# Designing a minibinder against uracil phosphoribosyltransferase

The target is uracil phosphoribosyltransferase from Metallosphaera.

Target sequence: MAIFLLDKPLFLHILTQLRNKDTDQIMFRKGMVRLGRLIGYEISNNLDLDIIQVTTPLGANVKGVMIKDLENIMIINVLRAATPLVEGLLKAFPAAKQGVIAASRRESESTSPPKEMEVDITYLKIPKISKEDIVIIADPMIATASTMLKVLNRVTELSPKRIIIASIISSEYGINRIMKKFSFIDIFTVSIDPEINNSGYIIPGLGDAGDRSFG

Starting binder sequence: GPKLTLEFTYKEDGKIEKITFNVRGLTEKQKKEAREELAKFASENGFEVIVAGDNIFILRPLDEEVSEELKKKVEKFARELAKKYGIEPIN

Computed backbone of the complex, before any changes:
């Protein structure tokens, strides 16, 4: 139900490297993995906890903390740009299952207003989802949110316990579209950027995260 | 003790751009509860909520229109939230 702005220094440091046009493909992809791990840690701070007792090898009892739903994490990779972000999220949630979704813009769409582009899901492979699962949808860039809205329609039909979006840069426009339709979803993002250009790119953004990661 | 401040930020045309709640001194359980109450209020009244750091909750109007009636509703909500957690009344 909230947008979590992850504006702590290490997040912003890595984001600055990703924004820099001179950062090469290897450093860009590694930076994406680093942010994925850090975003996963921030998500974990917002999960439910169990309090338990454990006994150390010295025979001492101590109060411990466990994340309640850690075994029920499902990460959805919105191909292709989210792949290194998902690798980082898997470092935070090593037991998580992975689903994969690919989408594309419809060929018949006009070159004029990109803000409401039609999008088709062209590939979908998601492990079985139960009402106990926490679904994290990973997409480094939320521009118009057209892809994310399609993914959210499909995931909400499966009735998971919780849906979370993990993003690096989200546009104000894309966030507003998501919140108007799915007001119960939490978004974790490092930056909220003010504009989208006529080609559907976030401004100032970082360019095309897929192209910068993979060519 | 717990403290709450409420700030209205205005655009050049005099319309409200955002409403900032700065809430300090709550336990982690109380922070979660307050966030959930803020989120419910925001959803019911046409706002989105941005959580920045641990203590700042920013309500942004989704359609950029905050009437004087809605502004008073926000102020009432803030007073009720403060009362619930034993926070000094906001002015």
């Amino acid at each position: 139900m909230a947008i979590f702005l992850l504006d702590k220094p290490l997040f912003l440091h890595i984001l600055t490297q990703l924004r820099n046009k001179d950062t090469d493909q290897i450093m860009f992809r590694k930076g994406m993995v680093r942010l994925g791990r850090l975003i996963g840690y921030e998500i974990s701070n917002n999960l439910d906890l169990d309090i338990i007792q454990v006994t150390t090898p010295l025979g001492a009892n101590v109060k411990g903390v466990m994340i309640k739903d850690l075994e029920n994490i499902m990460i959805i990779n919105v191909l292709r740009a989210a792949t290194p972000l998902v690798e980082g999220l898997l470092k935070a949630f090593p037991a998580a299952k992975q689903g994969v979704i690919a989408a594309s813009r419809r060929e018949s769409e006009s070159t004029s207003p990109p803000k409401e582009m039609e999008v088709d899901i062209t590939y979908l492979k998601i492990p079985k989802i139960s009402k106990e699962d926490i679904v994290i949808i990973a997409d480094p860039m939320i521009a118009t949110a057209s892809t994310m809205l399609k993914v959210l329609n499909r995931v909400t039909e499966l009735s998971p316990k919780r849906i979370i979006i993990a993003s690096i840069i989200s546009s104000e426009y894309g966030i507003n579209r998501i919140m108007k339709k799915f007001s119960f979803i939490d978004i974790f993002t490092v930056s909220i950027d003010p504009e989208i250009n006529n080609s559907g790119y976030i401004i100032p953004g970082l360019g095309d995260a897929g192209d910068r990661s993979f060519g | 003790g717990p403290k709450l401040t409420l700030e209205f930020t205005y655009k050049e045309d005099g319309k409200i751009e955002k409403i900032t709640f700065n809430v300090r001194g709550l336990t982690e359980k109380q922070k979660k509860e307050a966030r959930e109450e803020l989120a419910k209020f925001a959803s019911e009244n046409g706002f989105e909520v941005i959580v920045a750091g641990d203590n700042i909750f920013i309500l942004r109007p989704l359609d950029e229109e905050v009437s004087e009636e809605l502004k008073k509703k926000v102020e009432k909500f803030a007073r009720e939230l403060a009362k619930k957690y034993g926070i000094e009344p906001i002015n």

Every structure and every binding effect described here is computed; none has been measured.

## The Ile16 loop and strand 4

The first variant changes Ile16 to Leu. Ile16 sits in a binder loop and has no steady contact with the target, so this trades one greasy side chain for another of the same size, away from the interface. Predicted binding is reduced, and the starting design remains the parent sequence. The model no longer settles on one way of docking the binder. Since residue 16 touches nothing on the target beforehand, the contacts don't explain the drop.

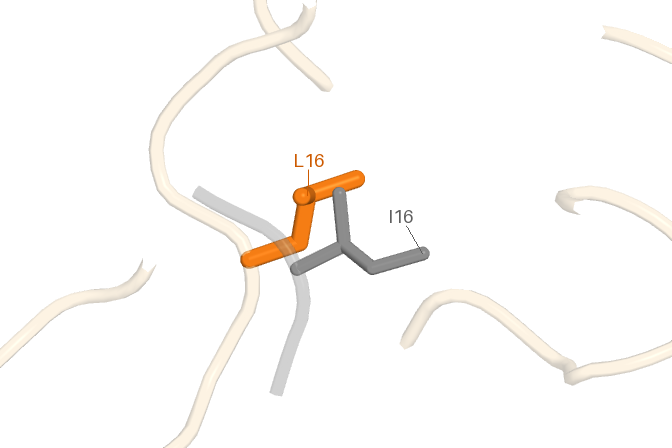
Ile16 to Leu, with the old side chain gray, the new one orange and the target's residues blue; no target residue is close enough to be drawn. Throughout, dashed lines are the polar contacts of just the one model drawn; only those that persist from model to model count as bonds in the text.

The next variant changes Arg60 to Tyr. Arg60 lies on strand 4 of the binder, where it rests against the target's Glu172 and forms a salt bridge with it. Tyr is large and aromatic but carries no charge. The swap is predicted to diminish binding, so Arg60 stays. Again the docked position becomes uncertain, and no contact of Tyr60 can be read with confidence. A likely reason is that Tyr cannot replace the positive charge facing Glu172.

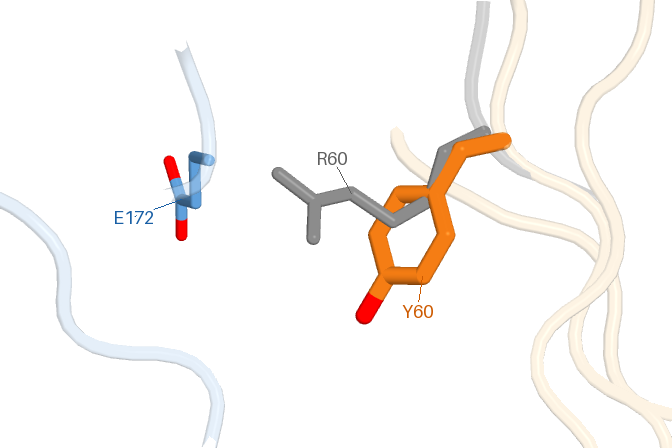
Arg60 to Tyr, beside the target's Glu172.

## Helix 1 and the edge strands

Three swaps come together here: Ile16 to Leu again, Lys29 to Glu, and Glu48 to Val. Lys29 is on helix 1 and, like Ile16, has no steady target contact. Glu48 is on strand 3, where its side chain packs against the target's Ile3. Predicted affinity rises by a large margin, and all three swaps are carried forward into the parent sequence. Val48 keeps the contact with Ile3 and adds one with the target's Met179, while residues 16 and 29 still touch nothing. A greasy side chain probably suits these two greasy neighbors better than a charged one. Even so, the variant does not separate the three swaps, and Leu16 did not help by itself in the starting design.

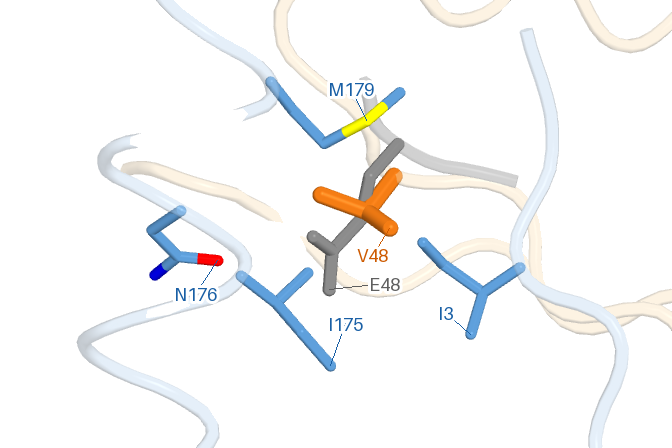
Glu48 to Val, near the target's Ile3, Ile175, Asn176 and Met179.

The following variant changes Thr9 to Asn. Thr9 is on strand 1 and makes no steady contact with the target; both side chains are polar. Predicted binding is essentially unchanged, and the parent sequence keeps Thr9. Asn9 also stays clear of the target. Elsewhere, the binder's Leu62 picks up a contact with Met179, but this brings no visible benefit.

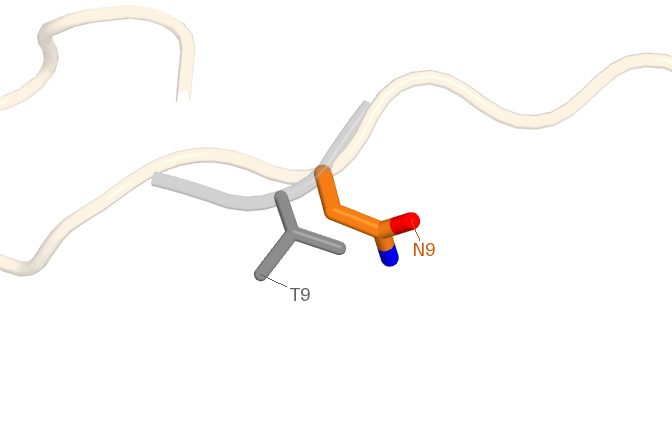
Thr9 to Asn; no target residue is close enough to be drawn.

## The Leu62 loop and Arg60

Leu62 lies in a binder loop just after strand 4 and packs against the target's Asn176. This variant changes it to Asp, replacing a greasy side chain with a smaller, negatively charged one. It underperforms the parent sequence in silico by a wide margin, and Leu62 is kept. Asp62 loses the contact with Asn176 and makes only a marginal one with the target's Lys180. The opposite charge on Lys180 apparently does not make up for the lost greasy packing.

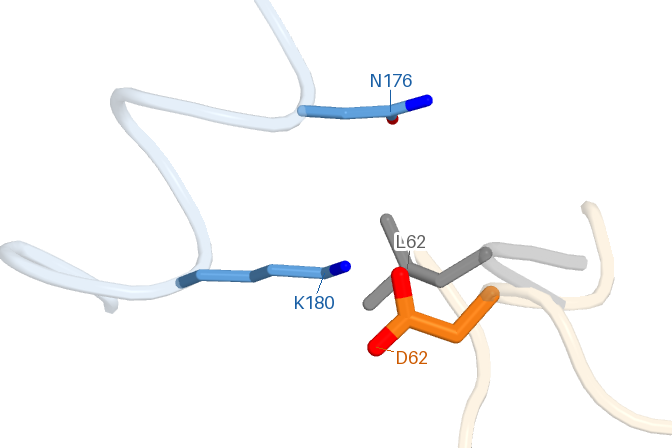
Leu62 to Asp, near the target's Asn176 and Lys180.

Position 60 comes up again, this time as Arg60 to Ile. In the current parent sequence Arg60 still packs against the target's Glu172. Ile is greasy and uncharged. Predicted affinity falls steeply, and Arg60 remains. Ile60 has no steady contact with the target, and the neighboring Leu62 loses its hold on Asn176. As with Tyr, the swap removes the positive charge that can answer Glu172, which probably contributes.

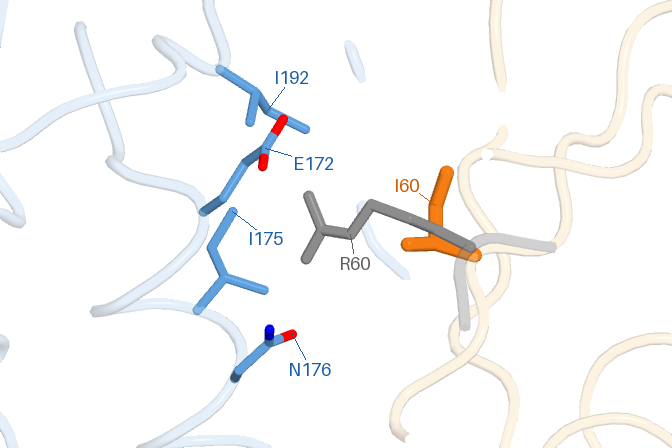
Arg60 to Ile, near the target's Glu172, Ile175, Asn176 and Ile192.

## Strand 3 and its neighbors

Val49 sits on strand 3, where its backbone hydrogen-bonds with the backbone of the target's Ile3. The variant changes it to Ala, which trims the side chain but leaves it nonpolar. Predicted binding holds level, and the parent sequence keeps Val49. Ala49 makes the same backbone hydrogen bonding with Ile3. That the shared contact belongs to the backbone may be why the smaller side chain costs so little.

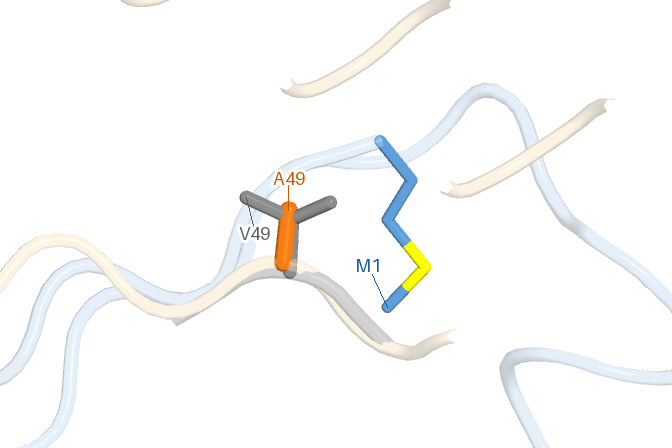
Val49 to Ala, near the target's Met1.

Next, Leu62 becomes Asn. The old side chain packs on the target's Asn176; the new one is close to it in size but polar. The swap is expected to reduce affinity, though less severely than Asp did, and Leu62 stays. Asn62 makes only glancing contact with Asn176 and Met179. The likely reason is that a polar amide packs less well here than a greasy side chain.

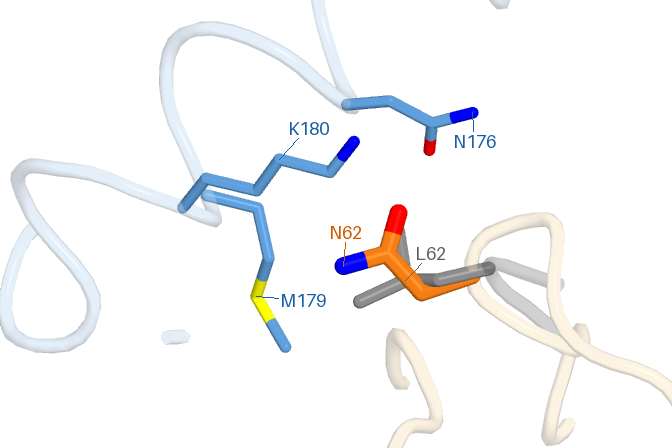
Leu62 to Asn, near the target's Asn176, Met179 and Lys180.

Another variant combines Val48 to Asp, Val51 to Ile and Arg60 to Ser. Val48 packs on the target's Ile3 and Met179. Val51, also on strand 3, shares backbone hydrogen bonds with Ile3 and Leu5 and packs on Phe4. Arg60 packs on Glu172. Together the swaps are predicted to diminish binding severely, and none is carried forward. The model finds no dependable docked position, so the new contacts cannot be described. Asp48 would set a charge among greasy target residues, a plausible source of trouble, but the blame cannot be divided among the three.

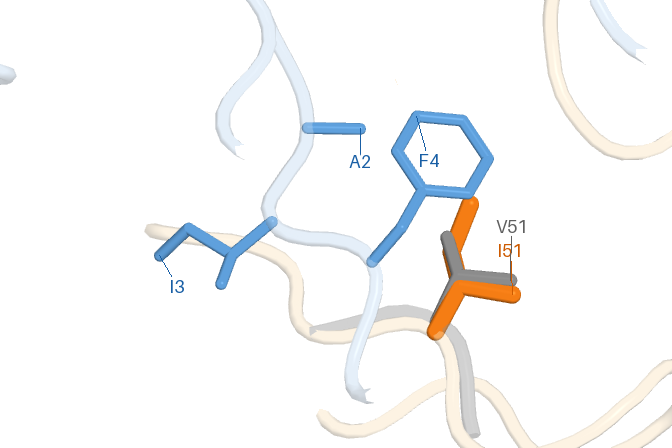
Val51 to Ile, near the target's Ala2, Ile3 and Phe4.

## Helix 1 and the loops flanking strand 3

Gln30 is on helix 1 and has no steady contact with the target. Here it becomes Glu, which is similar in size but negatively charged. The variant outperforms the parent sequence in silico, and Glu30 is carried forward. The new side chain does not touch the target either. The one contact gained is elsewhere: the backbone of Gly53, in the loop after strand 3, now hydrogen-bonds with the backbone of the target's Leu5. How a swap at position 30 would bring that about is not evident from the contacts.

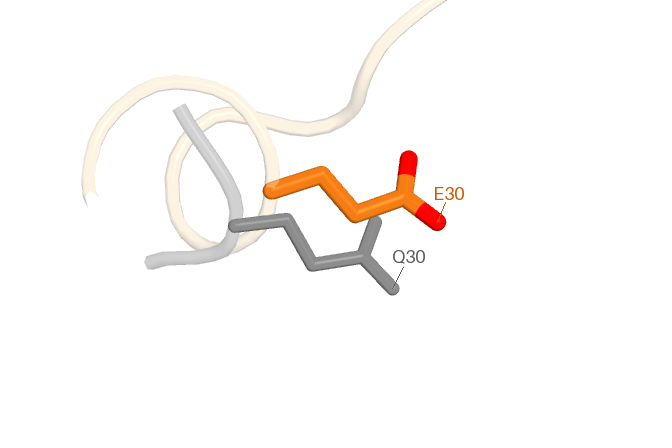
Gln30 to Glu; no target residue is close enough to be drawn.

The next variant makes three loop swaps: Gly53 to Pro, Leu62 to Phe and Asp63 to Tyr. The backbone of Gly53 hydrogen-bonds with the backbone of Leu5 and with Asp7. Leu62 now packs on both Asn176 and Lys180, and Asp63 forms a salt bridge with Lys180. Predicted binding is much reduced, and all three original residues stay. Phe62 keeps its neighbors and adds Met179, while Pro53 packs on Asp7 and Lys8 but loses the hydrogen bonds. Tyr63 makes no steady contact, and the binder's Asp54 loses its salt bridge with Lys8. Losing the charge opposite Lys180 may be part of the cost, though the swaps cannot be told apart.

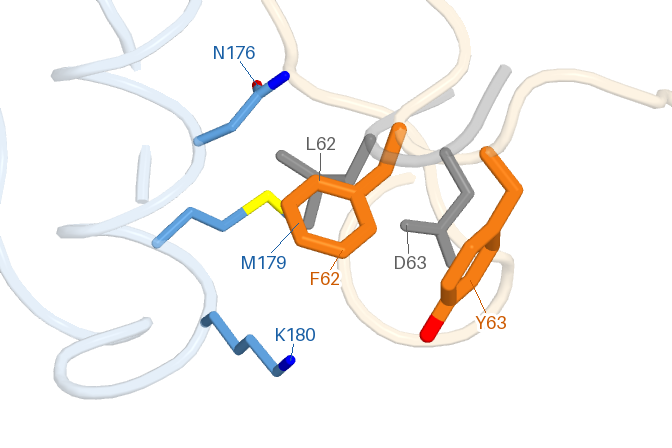
Leu62 to Phe and Asp63 to Tyr, near the target's Asn176, Met179 and Lys180.

Gly46 lies in the loop between helix 1 and strand 3, out of steady contact with the target. Changing it to Asp adds a negatively charged side chain where there was none. The swap is predicted to boost binding, and Asp46 joins the parent sequence. It makes no steady contact with the target, so the interface offers no explanation for the gain.

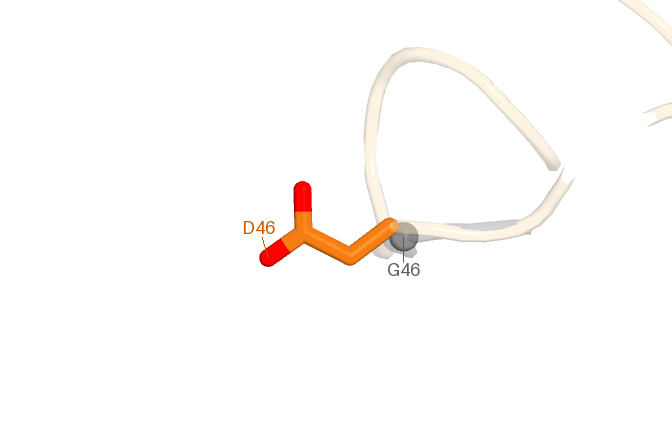
Gly46 to Asp; no target residue is close enough to be drawn.

## Strand 3 and the Leu62 contact

Val49 is now changed to Thr, a side chain of similar size with a polar hydroxyl. In the present parent sequence Val49 packs on the target's Ala2 as well as sharing backbone hydrogen bonds with Ile3. Predicted affinity falls, and Val49 is retained. Thr49 keeps both of those contacts, but the binder's Ile50 loses its packing on Ile192. The added polarity may suit this greasy patch poorly, though the contacts at position 49 itself don't show why.

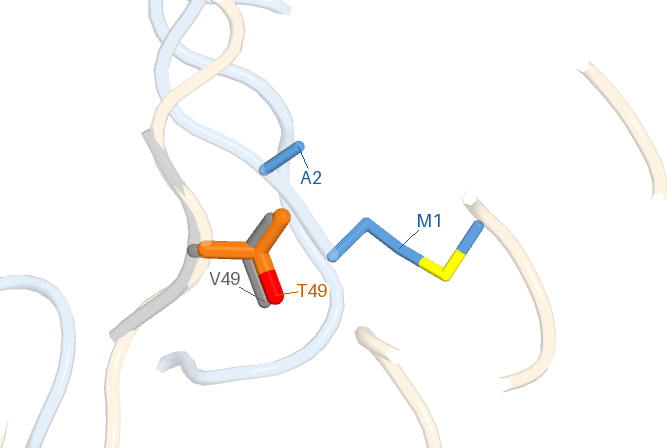
Val49 to Thr, near the target's Met1 and Ala2.

A further variant combines Ala39 to Leu, Val51 to Gln and Leu62 to Tyr. Ala39, on helix 1, packs on the target's Met1. Val51 packs on Phe4 and pairs through its backbone with Ile3 and Leu5, and Leu62 reaches Asn176, Met179 and Lys180. The combination is expected to reduce affinity greatly, and the parent sequence stands. Leu39 gains Ala2, Gln51 keeps its listed contacts, and Tyr62 loses Met179. Around them, Arg35 lets go of Phe4, Val49 of Ala2, and Gly53 of its backbone bonding with Leu5. Which swap sets off these losses remains open.

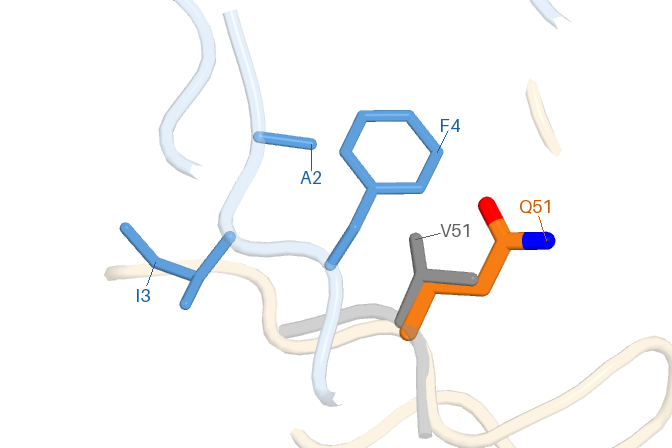
Val51 to Gln, near the target's Ala2, Ile3 and Phe4.

Leu62 is next changed to Ser, which is small and polar, giving up a side chain that packs on Asn176, Met179 and Lys180. Predicted binding is sharply reduced, and Leu62 stays. Ser62 has no steady contact. Neighboring Pro61 gains contacts with Asn176 and Met179, and Ile50 gains Leu5, but Ala39 loses Met1 and Gly53 loses its hydrogen bonds with Leu5 and Asp7. Ser is probably too small and polar to replace Leu's packing.

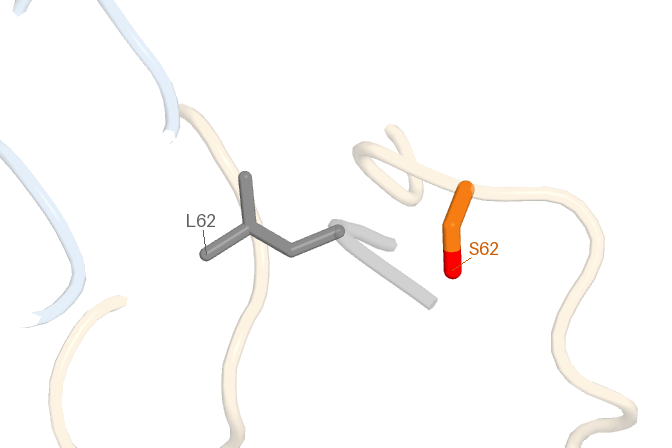
Leu62 to Ser, with the old binder laid onto the new pose; no target residue is close enough to be drawn.

## The whole complex

The best design overall is the parent sequence that came out of the Gly46 to Asp variant. It carries Leu16, Glu29, Glu30, Asp46 and Val48, and its predicted binding is far better than the starting design's.

Final binder sequence: GPKLTLEFTYKEDGKLEKITFNVRGLTEEEKKEAREELAKFASENDFVVIVAGDNIFILRPLDEEVSEELKKKVEKFARELAKKYGIEPIN

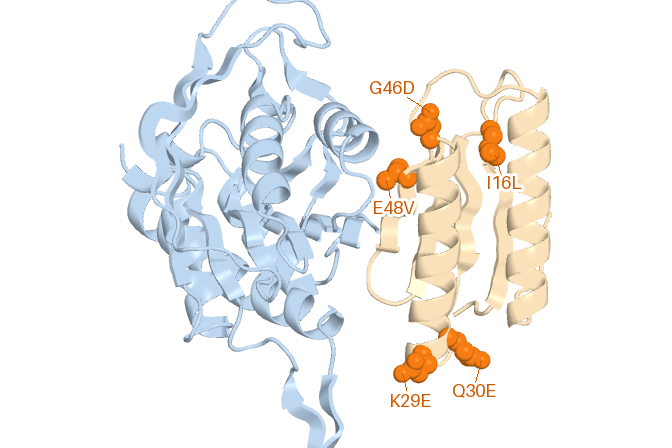
The whole final complex, with the target pale blue, the binder pale orange, and the side chains that differ from the start as orange spheres.

## What this target wants from a binder

The predictions favor a binder that lays strand 3 along the target's Ile3 to Leu5, with small or medium greasy side chains. Val48 reaches Ile3 and Met179, Ile50 reaches Ile3 and Ile192, and Val51 covers Phe4. At 49, Ala does as well as Val, while polar Thr does worse. Val48 arrived with two other swaps, so its own share of the gain is unproven.

Position 62 wants Leu, to pack on Asn176, Met179 and Lys180. Asp, Asn and Ser each lose out there on their own; Phe and Tyr failed only in company, so they remain less certain. Position 60 wants Arg, near Glu172 and Asn176: Tyr and Ile each fall short alone.

In the loops, the predictions favor keeping Gly53 for its backbone hydrogen bonds, Asp54 opposite Lys8 and Asp63 opposite Lys180, although Asp54 also sits near the like-charged Glu42. Acidic residues at 30 and 46 help without touching the target, for reasons the contacts leave open. What to avoid is polar replacements for Leu62 and loss of the positive charge at 60.